The starting design is a 122-residue nanobody (VHH) modelled against a mostly helical surface of its target, a phage tail assembly chaperone-like domain-containing protein from unclassified Caudoviricetes. All structures and binding effects described here come from computation, not experiment.

Target sequence: MEVLMRIVVDLASGTVTNDTSFSPPAPATDVRASQARWHRNELIASVAWRVSRSNDEAELGLTPSEDRTALLQYVQALRDVPEQPGFASDITWPMDPAGA

Starting nanobody: QVQLVESGGGLVQAGGSLRLSCAASGSISGILLWGWYRQAPGKQRELVAVITSSGNTGYADSVEGRSTISSDNAKNTVYLQLSSLKPEDTAVYYCNAWRLDGYDGRIEDQYWGQGTQVTVSS

This is the structural model for those sequences.
Amino acid sequence: MEVLMRIVVDLASGTVTNDTSFSPPAPATDVRASQARWHRNELIASVAWRVSRSNDEAELGLTPSEDRTALLQYVQALRDVPEQPGFASDITWPMDPAGA
Amino acid sequence: QVQLVESGGGLVQAGGSLRLSCAASGSISGILLWGWYRQAPGKQRELVAVITSSGNTGYADSVEGRSTISSDNAKNTVYLQLSSLKPEDTAVYYCNAWRLDGYDGRIEDQYWGQGTQVTVSS
Repeated sequence: MEVLMRIVVDLASGTVTNDTSFSPPAPATDVRASQARWHRNELIASVAWRVSRSNDEAELGLTPSEDRTALLQYVQALRDVPEQPGFASDITWPMDPAGA
Repeated sequence: QVQLVESGGGLVQAGGSLRLSCAASGSISGILLWGWYRQAPGKQRELVAVITSSGNTGYADSVEGRSTISSDNAKNTVYLQLSSLKPEDTAVYYCNAWRLDGYDGRIEDQYWGQGTQVTVSS
């Protein structure tokens, strides 16, 4: 485990202190945002093969294996997660239309 | 760039088992999805199994219950174990990998191996 430290220099006194009381704030927006985007991408990856199948079925005029519109709306909602008003502190995760 | 190399194919009798390997090399950080696909002569390429970087798996109905996909991150290798093999499993098996863009979640890159032949005799 890597120890998180911050060196603080007081310019007025020239004193250098190691800020061992530094606790990263509740994950900064960038950290929470990165973790949320990673999770969003994992969810997209979990259904990517279903999107590929749905695209092939639509192009070939075949009977769909699942509701294509709902599937594509799910993937788009995942891509739009960073645009939610509460991102990245309060995220509403879209639900896979197939449940599984 | 990412290179994927499949191995472990061959001739096997119906009812037998086979383990396919997919070794990855190159810039593999950021790949979130690994998969095995197969293509029999005259047929469309079809999914066999997928595994995410977090270990979640998915299987096509045709192999569910008799296949296992797994990964060894230390070796950058993904495996497909097939058992109770049937002549219908005869195909070229392909490994693939997907990298998603970290910001917008669109497919950044997709890589395919050259394939390994599996032939199941009756």

Each chain is numbered sequentially, without an antibody numbering scheme, and all substitutions are in the nanobody. In CDR1, Leu32 rests against target Trp38 and Asn41, and Leu33 against target Ala45. Framework Leu47 and CDR2 Val50 meet target Trp49, while Ser54 hydrogen-bonds to target Glu42. In CDR3, Leu100 lies against target Asn41 and Ile44, and the backbone at Asp101, Tyr103 and Gly105 makes hydrogen bonds with target Arg37, Arg40, Asn41 and Arg79.

## Mutant 1

Gly102 to Asn and Arg106 to Leu alter two lightly engaged CDR3 residues: the glycine grazes target Arg37, Arg40 and Asn41, and the arginine grazes target Arg79. Predicted affinity is essentially unchanged, and the starting design is kept. In a shifted pose, the Asn102 backbone bonds to target Arg40 and Leu106 leans on target Arg79, but these contacts bring no evident net benefit.

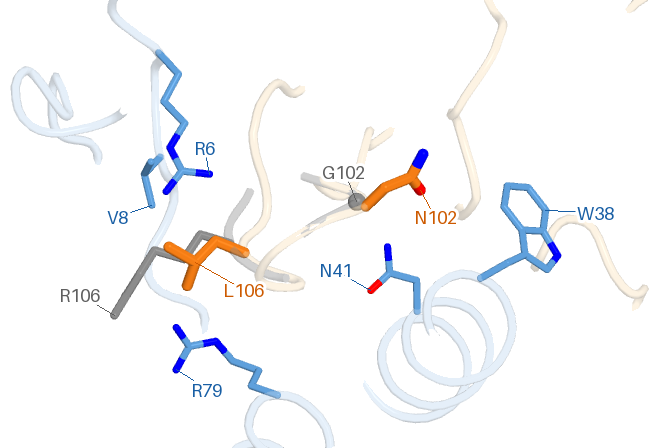
Gly102 to Asn and Arg106 to Leu, with old side chains in gray overlaid on the new pose, new ones in orange, and target residues including Trp38, Asn41 and Arg79 in blue. Only one of the repeated predictions is pictured each time, with dashes for its possible hydrogen bonds; the text counts only contacts that most of the models share.

## Mutant 2

Leu100 to His is paired with Tyr103 to Asp. Leu100 contacts target Asn41 and Ile44; Tyr103 lies against target Arg37 and bonds through its backbone to target Arg37 and Arg40. Predicted affinity falls, and the nanobody cannot be placed reliably. Exchanging two largely hydrophobic side chains for polar ones probably sacrifices packing, even though aspartate might complement the nearby arginines.

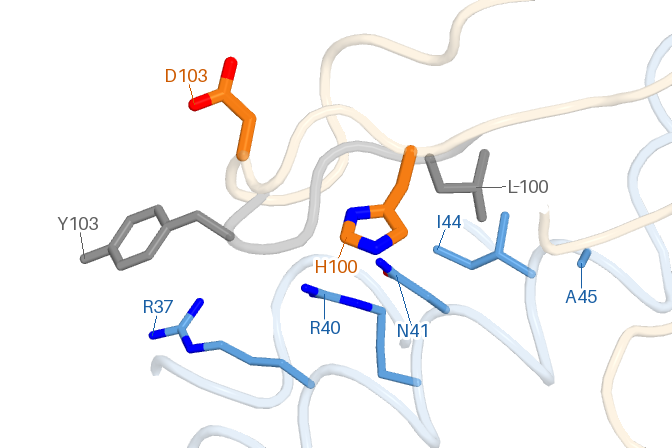
Leu100 to His and Tyr103 to Asp, overlaid on the earlier pose near target Arg37, Arg40, Asn41 and Ile44.

## Mutant 3

Tyr103 to Pro replaces the residue bonded to target Arg37 and Arg40, and Arg106 to Tyr the one brushing target Arg79. This mutant scores below the starting design and has no well-defined pose. Proline restricts the backbone and may distort a hydrogen-bonded stretch of CDR3, although its effect is not isolated.

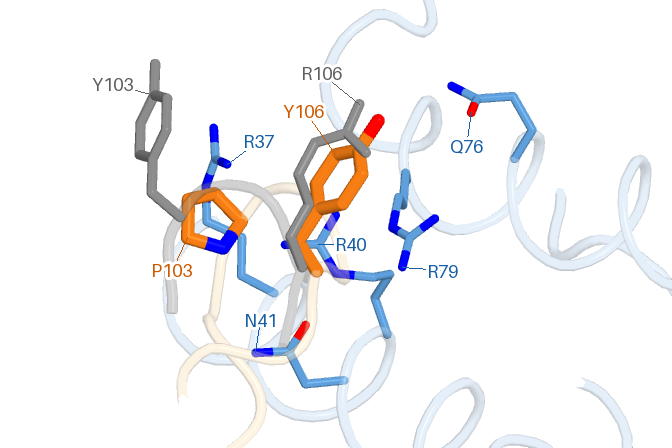
Tyr103 to Pro and Arg106 to Tyr, overlaid on the earlier pose near target Arg37, Arg40 and Arg79.

## Mutant 4

Asp101 to Gln changes a residue whose backbone hydrogen-bonds to target Asn41. The substitution is predicted to weaken binding, and the pose becomes uncertain. A backbone contact alone does not explain this; the aspartate may help shape the loop, or its charge may suit the target's arginines.

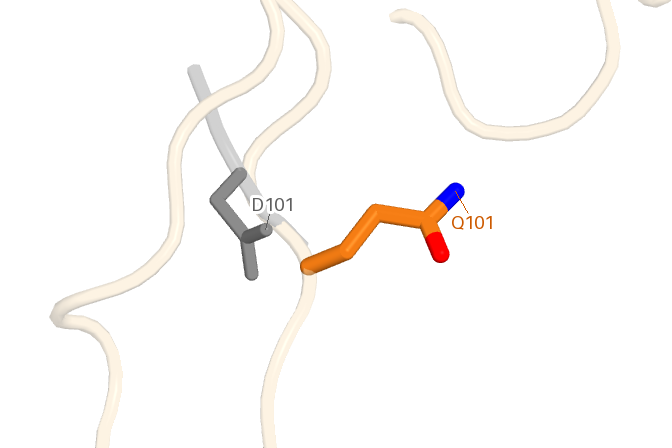
Asp101 to Gln, with no target residue near enough to be drawn.

## Mutant 5

Ser54 to Ala removes a hydroxyl from a residue bonded to target Glu42, while Trp98 to Phe shrinks a ring with no consistent target contact. Predicted affinity rises, making this the best design so far. Ala54 only grazes target Glu42 and Phe98 has no stable partner, so the contacts leave the gain unexplained.

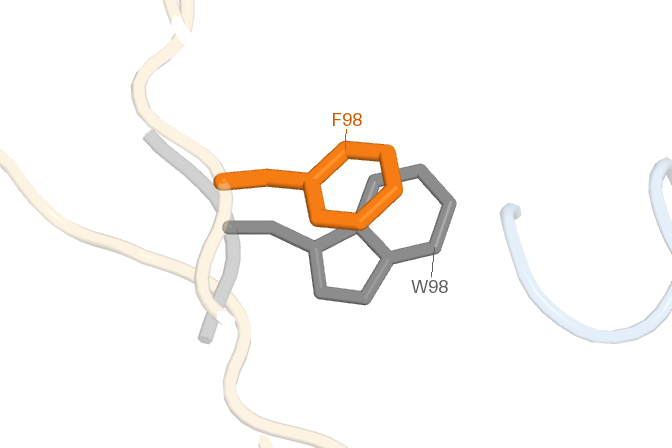
Trp98 to Phe, with no target residue within drawing range.

## Mutant 6

Thr52 to Val swaps a hydroxyl for a methyl where CDR2 meets target Ala45 and Ser46. Predicted affinity holds about level, and threonine stays. Valine keeps both contacts and adds target Glu42, while the Gly102 backbone loses a bond to target Arg40. The similar branched shapes probably let either residue fill this space.

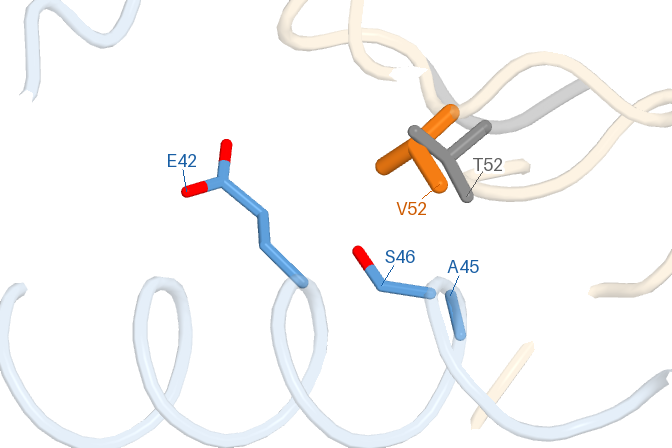
Thr52 to Val beside target Glu42, Ala45 and Ser46.

## Mutant 7

Ile28 to Thr and Leu32 to Ile both lie in CDR1. Ile28 makes no lasting target contact, whereas Leu32 touches target Trp38 and Asn41. Predicted affinity increases, and both substitutions are carried forward. Ile32 additionally reaches target Glu42 and Ala45, and Thr52, Ser53 and the Ala54 backbone gain hydrogen bonds to that glutamate. Isoleucine's branching may seat both loops more closely on the helix, though Thr28 could also contribute.

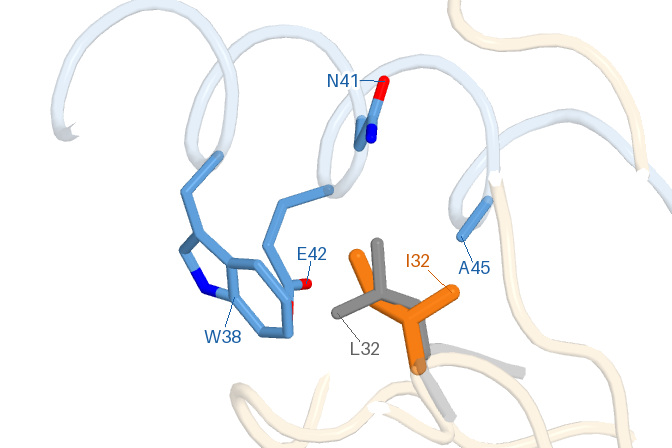
Leu32 to Ile among target Trp38, Asn41, Glu42 and Ala45.

## Mutant 8

This mutant combines Gly30 to Asp, Val50 to Leu and Leu100 to Glu. Gly30 skims target Trp38, Val50 sits against target Trp49, and Leu100 against target Asn41 and Ile44. It scores far below the best design so far, without a dependable pose. A carboxylate beside hydrophobic target Ile44 is a plausible cost, as is crowding at the other two sites.

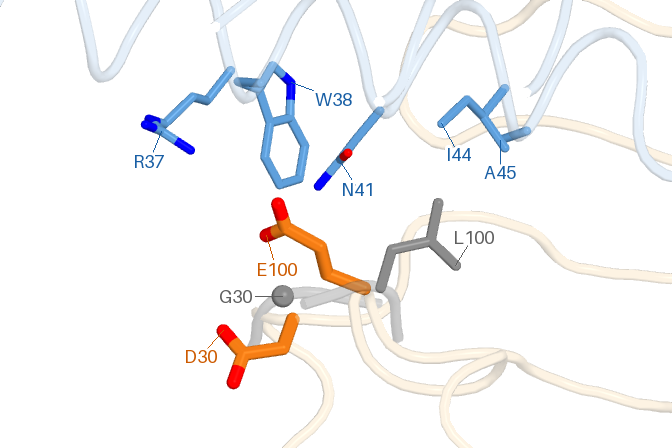
Leu100 to Glu and Gly30 to Asp, overlaid on the earlier pose near target Trp38, Asn41 and Ile44.

## Mutant 9

Thr52 to Ser comes with Gly58 to Glu and Tyr59 to Phe. Thr52 bonds to target Glu42 and contacts target Ala45 and Ser46; the other two brush target Trp49. Predicted affinity is lower. Ser52 merely grazes the glutamate, Glu58 remains peripheral and Phe59 disengages. Ile32 also loses most of its packing, although CDR3 gains backbone bonds. A hydroxyl without threonine's methyl may be insufficient at position 52.

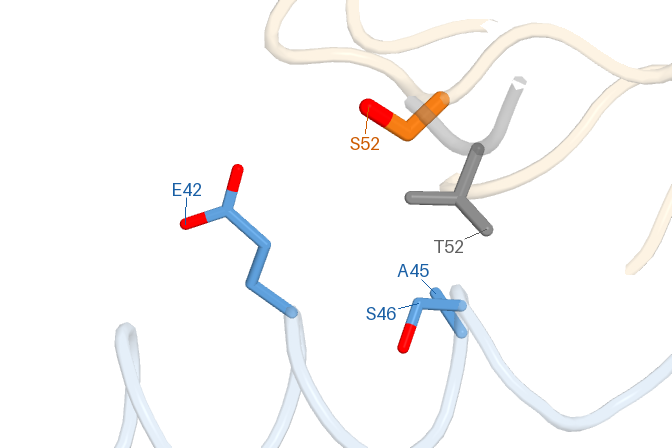
Thr52 to Ser beside target Glu42, Ala45 and Ser46.

## Mutant 10

Ser53 to Tyr and Ala54 to Lys enlarge two residues hydrogen-bonded to target Glu42, and Gly58 to Asp adds charge at the edge of target Trp49. Predicted affinity falls sharply, and no reliable pose emerges. Lysine could in principle pair with glutamate, but this CDR2 turn may need small side chains to approach closely.

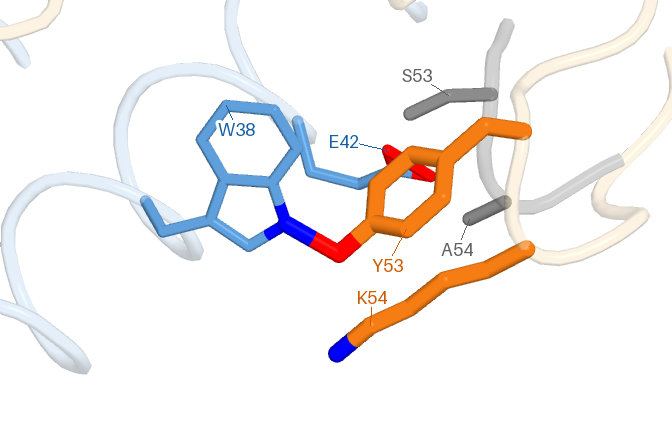
Ser53 to Tyr and Ala54 to Lys with target Trp38 and Glu42.

## Mutant 11

Ile32 to Lys and Ser53 to Lys introduce two positive charges. Ile32 spans target Trp38, Asn41, Glu42 and Ala45, and Ser53 bonds to the same glutamate. The pair is predicted to weaken binding greatly, leaving the pose unresolved. Any attraction to target Glu42 is probably outweighed by lost packing and the cost of burying long, charged side chains.

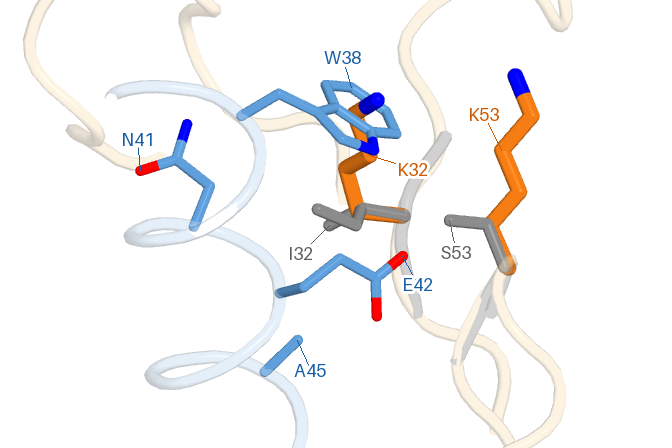
Ile32 to Lys and Ser53 to Lys, overlaid on the earlier pose near target Trp38, Asn41, Glu42 and Ala45.

## Mutant 12

The substitutions are Gly30 to Glu, Asp104 to Asn and Gly105 to Thr. The old contacts are all light: Gly30 with target Trp38, Asp104 with target Arg40 and Arg79, and Gly105 with both arginines plus target Asn41 and Ile44. Predicted affinity is much lower, and placement is uncertain. The glycine sites may lack room for side chains, and neutralizing Asp104 may reduce attraction to the arginines.

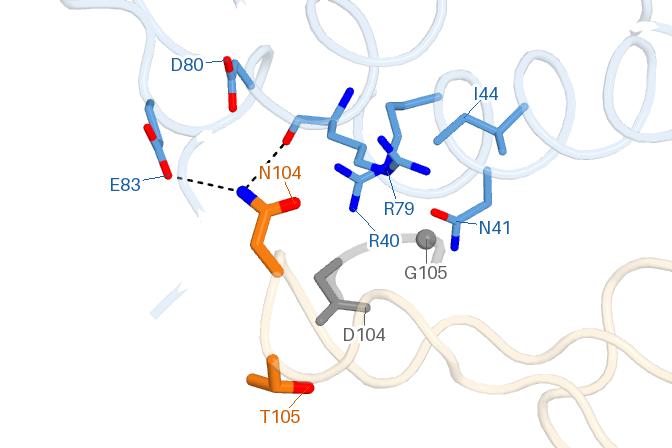
Asp104 to Asn and Gly105 to Thr near target Arg40, Asn41, Ile44 and Arg79.

## Mutant 13

Gly102 to Ala adds a methyl to a residue whose backbone bonds to target Arg40. This single substitution is predicted to strengthen binding and joins the best design so far. The same bond persists, so no new contact at this position accounts for the gain. Alanine may make the loop less flexible, favoring its bound shape.

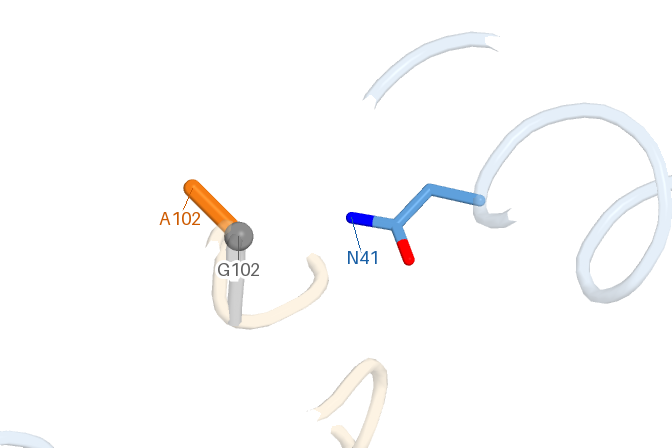
Gly102 to Ala near target Asn41, with the previous nanobody overlaid on the new pose.

## Mutant 14

Ser53 to Thr alters a hydrogen-bond partner of target Glu42, and Gln110 to Phe a residue without steady target contact. Predicted affinity decreases. The pose shifts, bringing Phe110 against target Val51 and Ser52, and Phe98 against target Ala45 and Ala48. Meanwhile Thr53 disengages, Thr52 loses its bond to target Glu42, and Ile32 loses packing. The added aromatic contacts apparently cannot offset the losses around that glutamate.

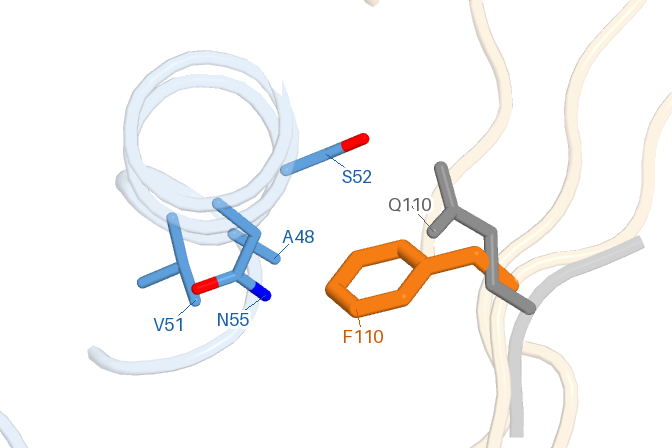
Gln110 to Phe near target Ala48, Val51, Ser52 and Asn55, with the previous nanobody overlaid on the new pose.

## Mutant 15

Trp34 to Met, Gly58 to His and Leu100 to Ile span all three CDRs. Trp34 has no stable target partner, Gly58 grazes target Trp49, and Leu100 contacts target Asn41 and Ile44. Predicted affinity is higher, and all three are retained.

In a shifted pose, His58 lies against target Trp49 and Ile100 extends its contacts to target Ala45. Phe98 now meets target Ala48 and Ser52, and the Asp104 backbone bonds to target Arg79. Ile32 and Thr52 give up some packing, and Ser53 holds target Glu42 only through its backbone. Broader coverage of the helix probably helps, but no single substitution can be credited.

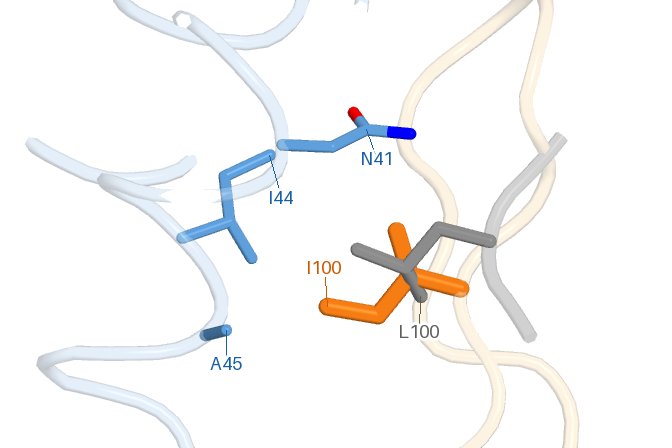
Leu100 to Ile against target Asn41, Ile44 and Ala45.

## Mutant 16

Ser53 to Lys accompanies Phe98 to Tyr and Gly105 to Thr. The Ser53 backbone bonds to target Glu42, Phe98 covers target Ala48 and Ser52, and Gly105 skims target Arg40, Asn41, Ile44 and Arg79. Predicted affinity decreases steeply. Thr105 presses on target Arg40 in an altered pose, Lys53 scarcely reaches the glutamate, and Tyr98 keeps only target Ala48. Ile32, Leu33 and Ile100 all lose contacts, suggesting that added bulk unseats the nanobody.

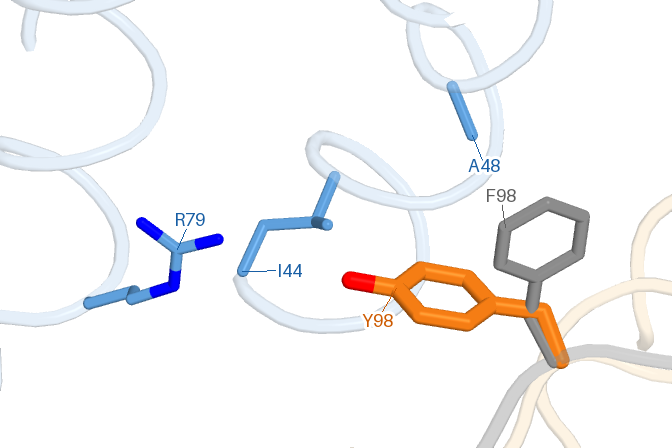
Phe98 to Tyr near target Ile44, Ala48 and Arg79, with the previous nanobody overlaid on the new pose.

## Mutant 17

Thr52 to Arg and Ser53 to Leu replace two residues bonded to target Glu42; Thr52 also touches target Ala45. The mutant scores far below the best design so far. Arg52 forms a salt bridge with target Glu42 and bonds to its backbone, but Leu53 disengages, and Ile32 and Ala54 lose their hold on that glutamate. One ion pair seems a poor exchange for a close-fitting network.

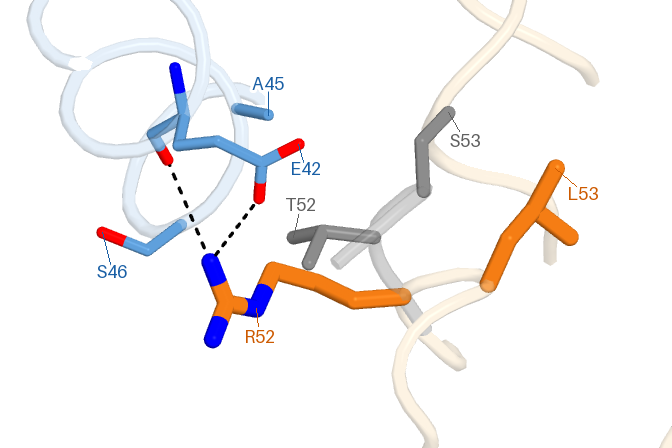
Thr52 to Arg and Ser53 to Leu beside target Glu42, Ala45 and Ser46.

## Mutant 18

Phe98 to Trp restores the original ring at a site now touching target Ala48 and Ser52. Gly105 to Met adds a long side chain where CDR3 skims target Arg40, Asn41, Ile44 and Arg79. Predicted affinity falls by a wide margin, with no trustworthy pose. Crowding at position 105 would agree with both Thr105 mutants, although tryptophan may also no longer fit.

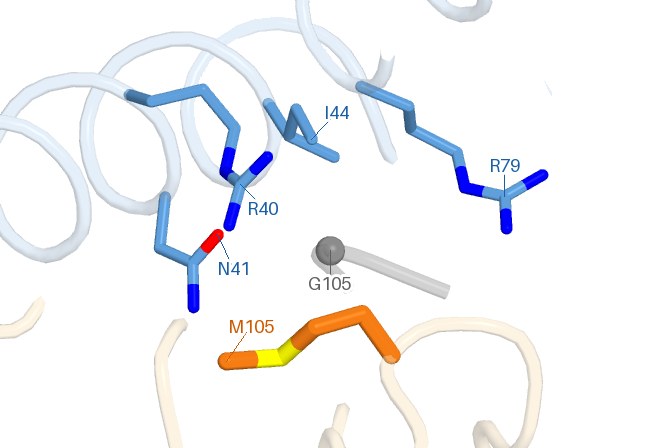
Gly105 to Met, overlaid on the earlier pose near target Arg40, Asn41, Ile44 and Arg79.

## The final design

Mutant 15 is the best design overall, with a confidently modelled interface and a predicted affinity far higher than that of the starting design. It carries Ile28 to Thr, Leu32 to Ile, Trp34 to Met, Ser54 to Ala, Gly58 to His, Trp98 to Phe, Leu100 to Ile and Gly102 to Ala.

Final nanobody: QVQLVESGGGLVQAGGSLRLSCAASGSTSGIILMGWYRQAPGKQRELVAVITSAGNTHYADSVEGRSTISSDNAKNTVYLQLSSLKPEDTAVYYCNAFRIDAYDGRIEDQYWGQGTQVTVSS

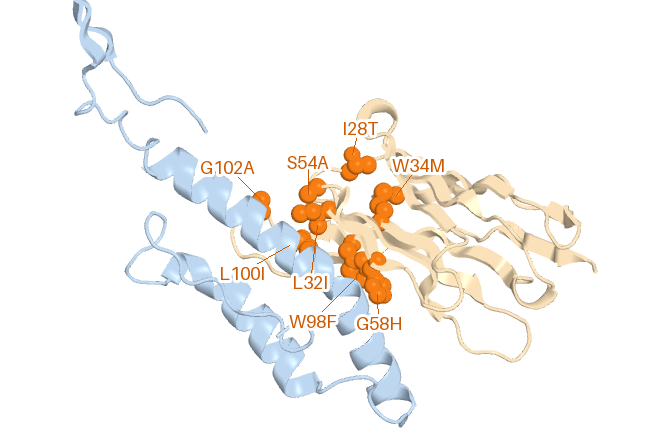
The final complex, with the target in pale blue, the nanobody in pale orange and side chains that differ from the start as orange spheres.

The predictions favor hydrophobic packing along the target helix from Asn41 to Ala48, supplied by nanobody Ile32, Leu33, Phe98, Ile100 and Ile107. Nanobody Leu47, Val50 and His58 gather around target Trp49, and framework Arg45 forms a salt bridge with target Asp56.

The main polar sites favor close approach by the loops. Target Glu42 is best met by small residues at nanobody positions 52 to 54, with a branched side chain at 52. Target Arg37, Arg40, Asn41 and Arg79 are held by the CDR3 backbone, where the preferred design keeps Asp101, Tyr103 and Asp104 and has alanine at 102.

The predictions argue against glutamine at nanobody position 101. Less certainly, because these substitutions came in combinations, they disfavor larger residues at 53, 54 and 105, positive charges crowded around target Glu42, acidic residues at 30 and 58, polar residues at 100, and aspartate or proline at 103. Overall, they reward modest changes in shape that extend packing while preserving the hydrogen bonds around target Glu42.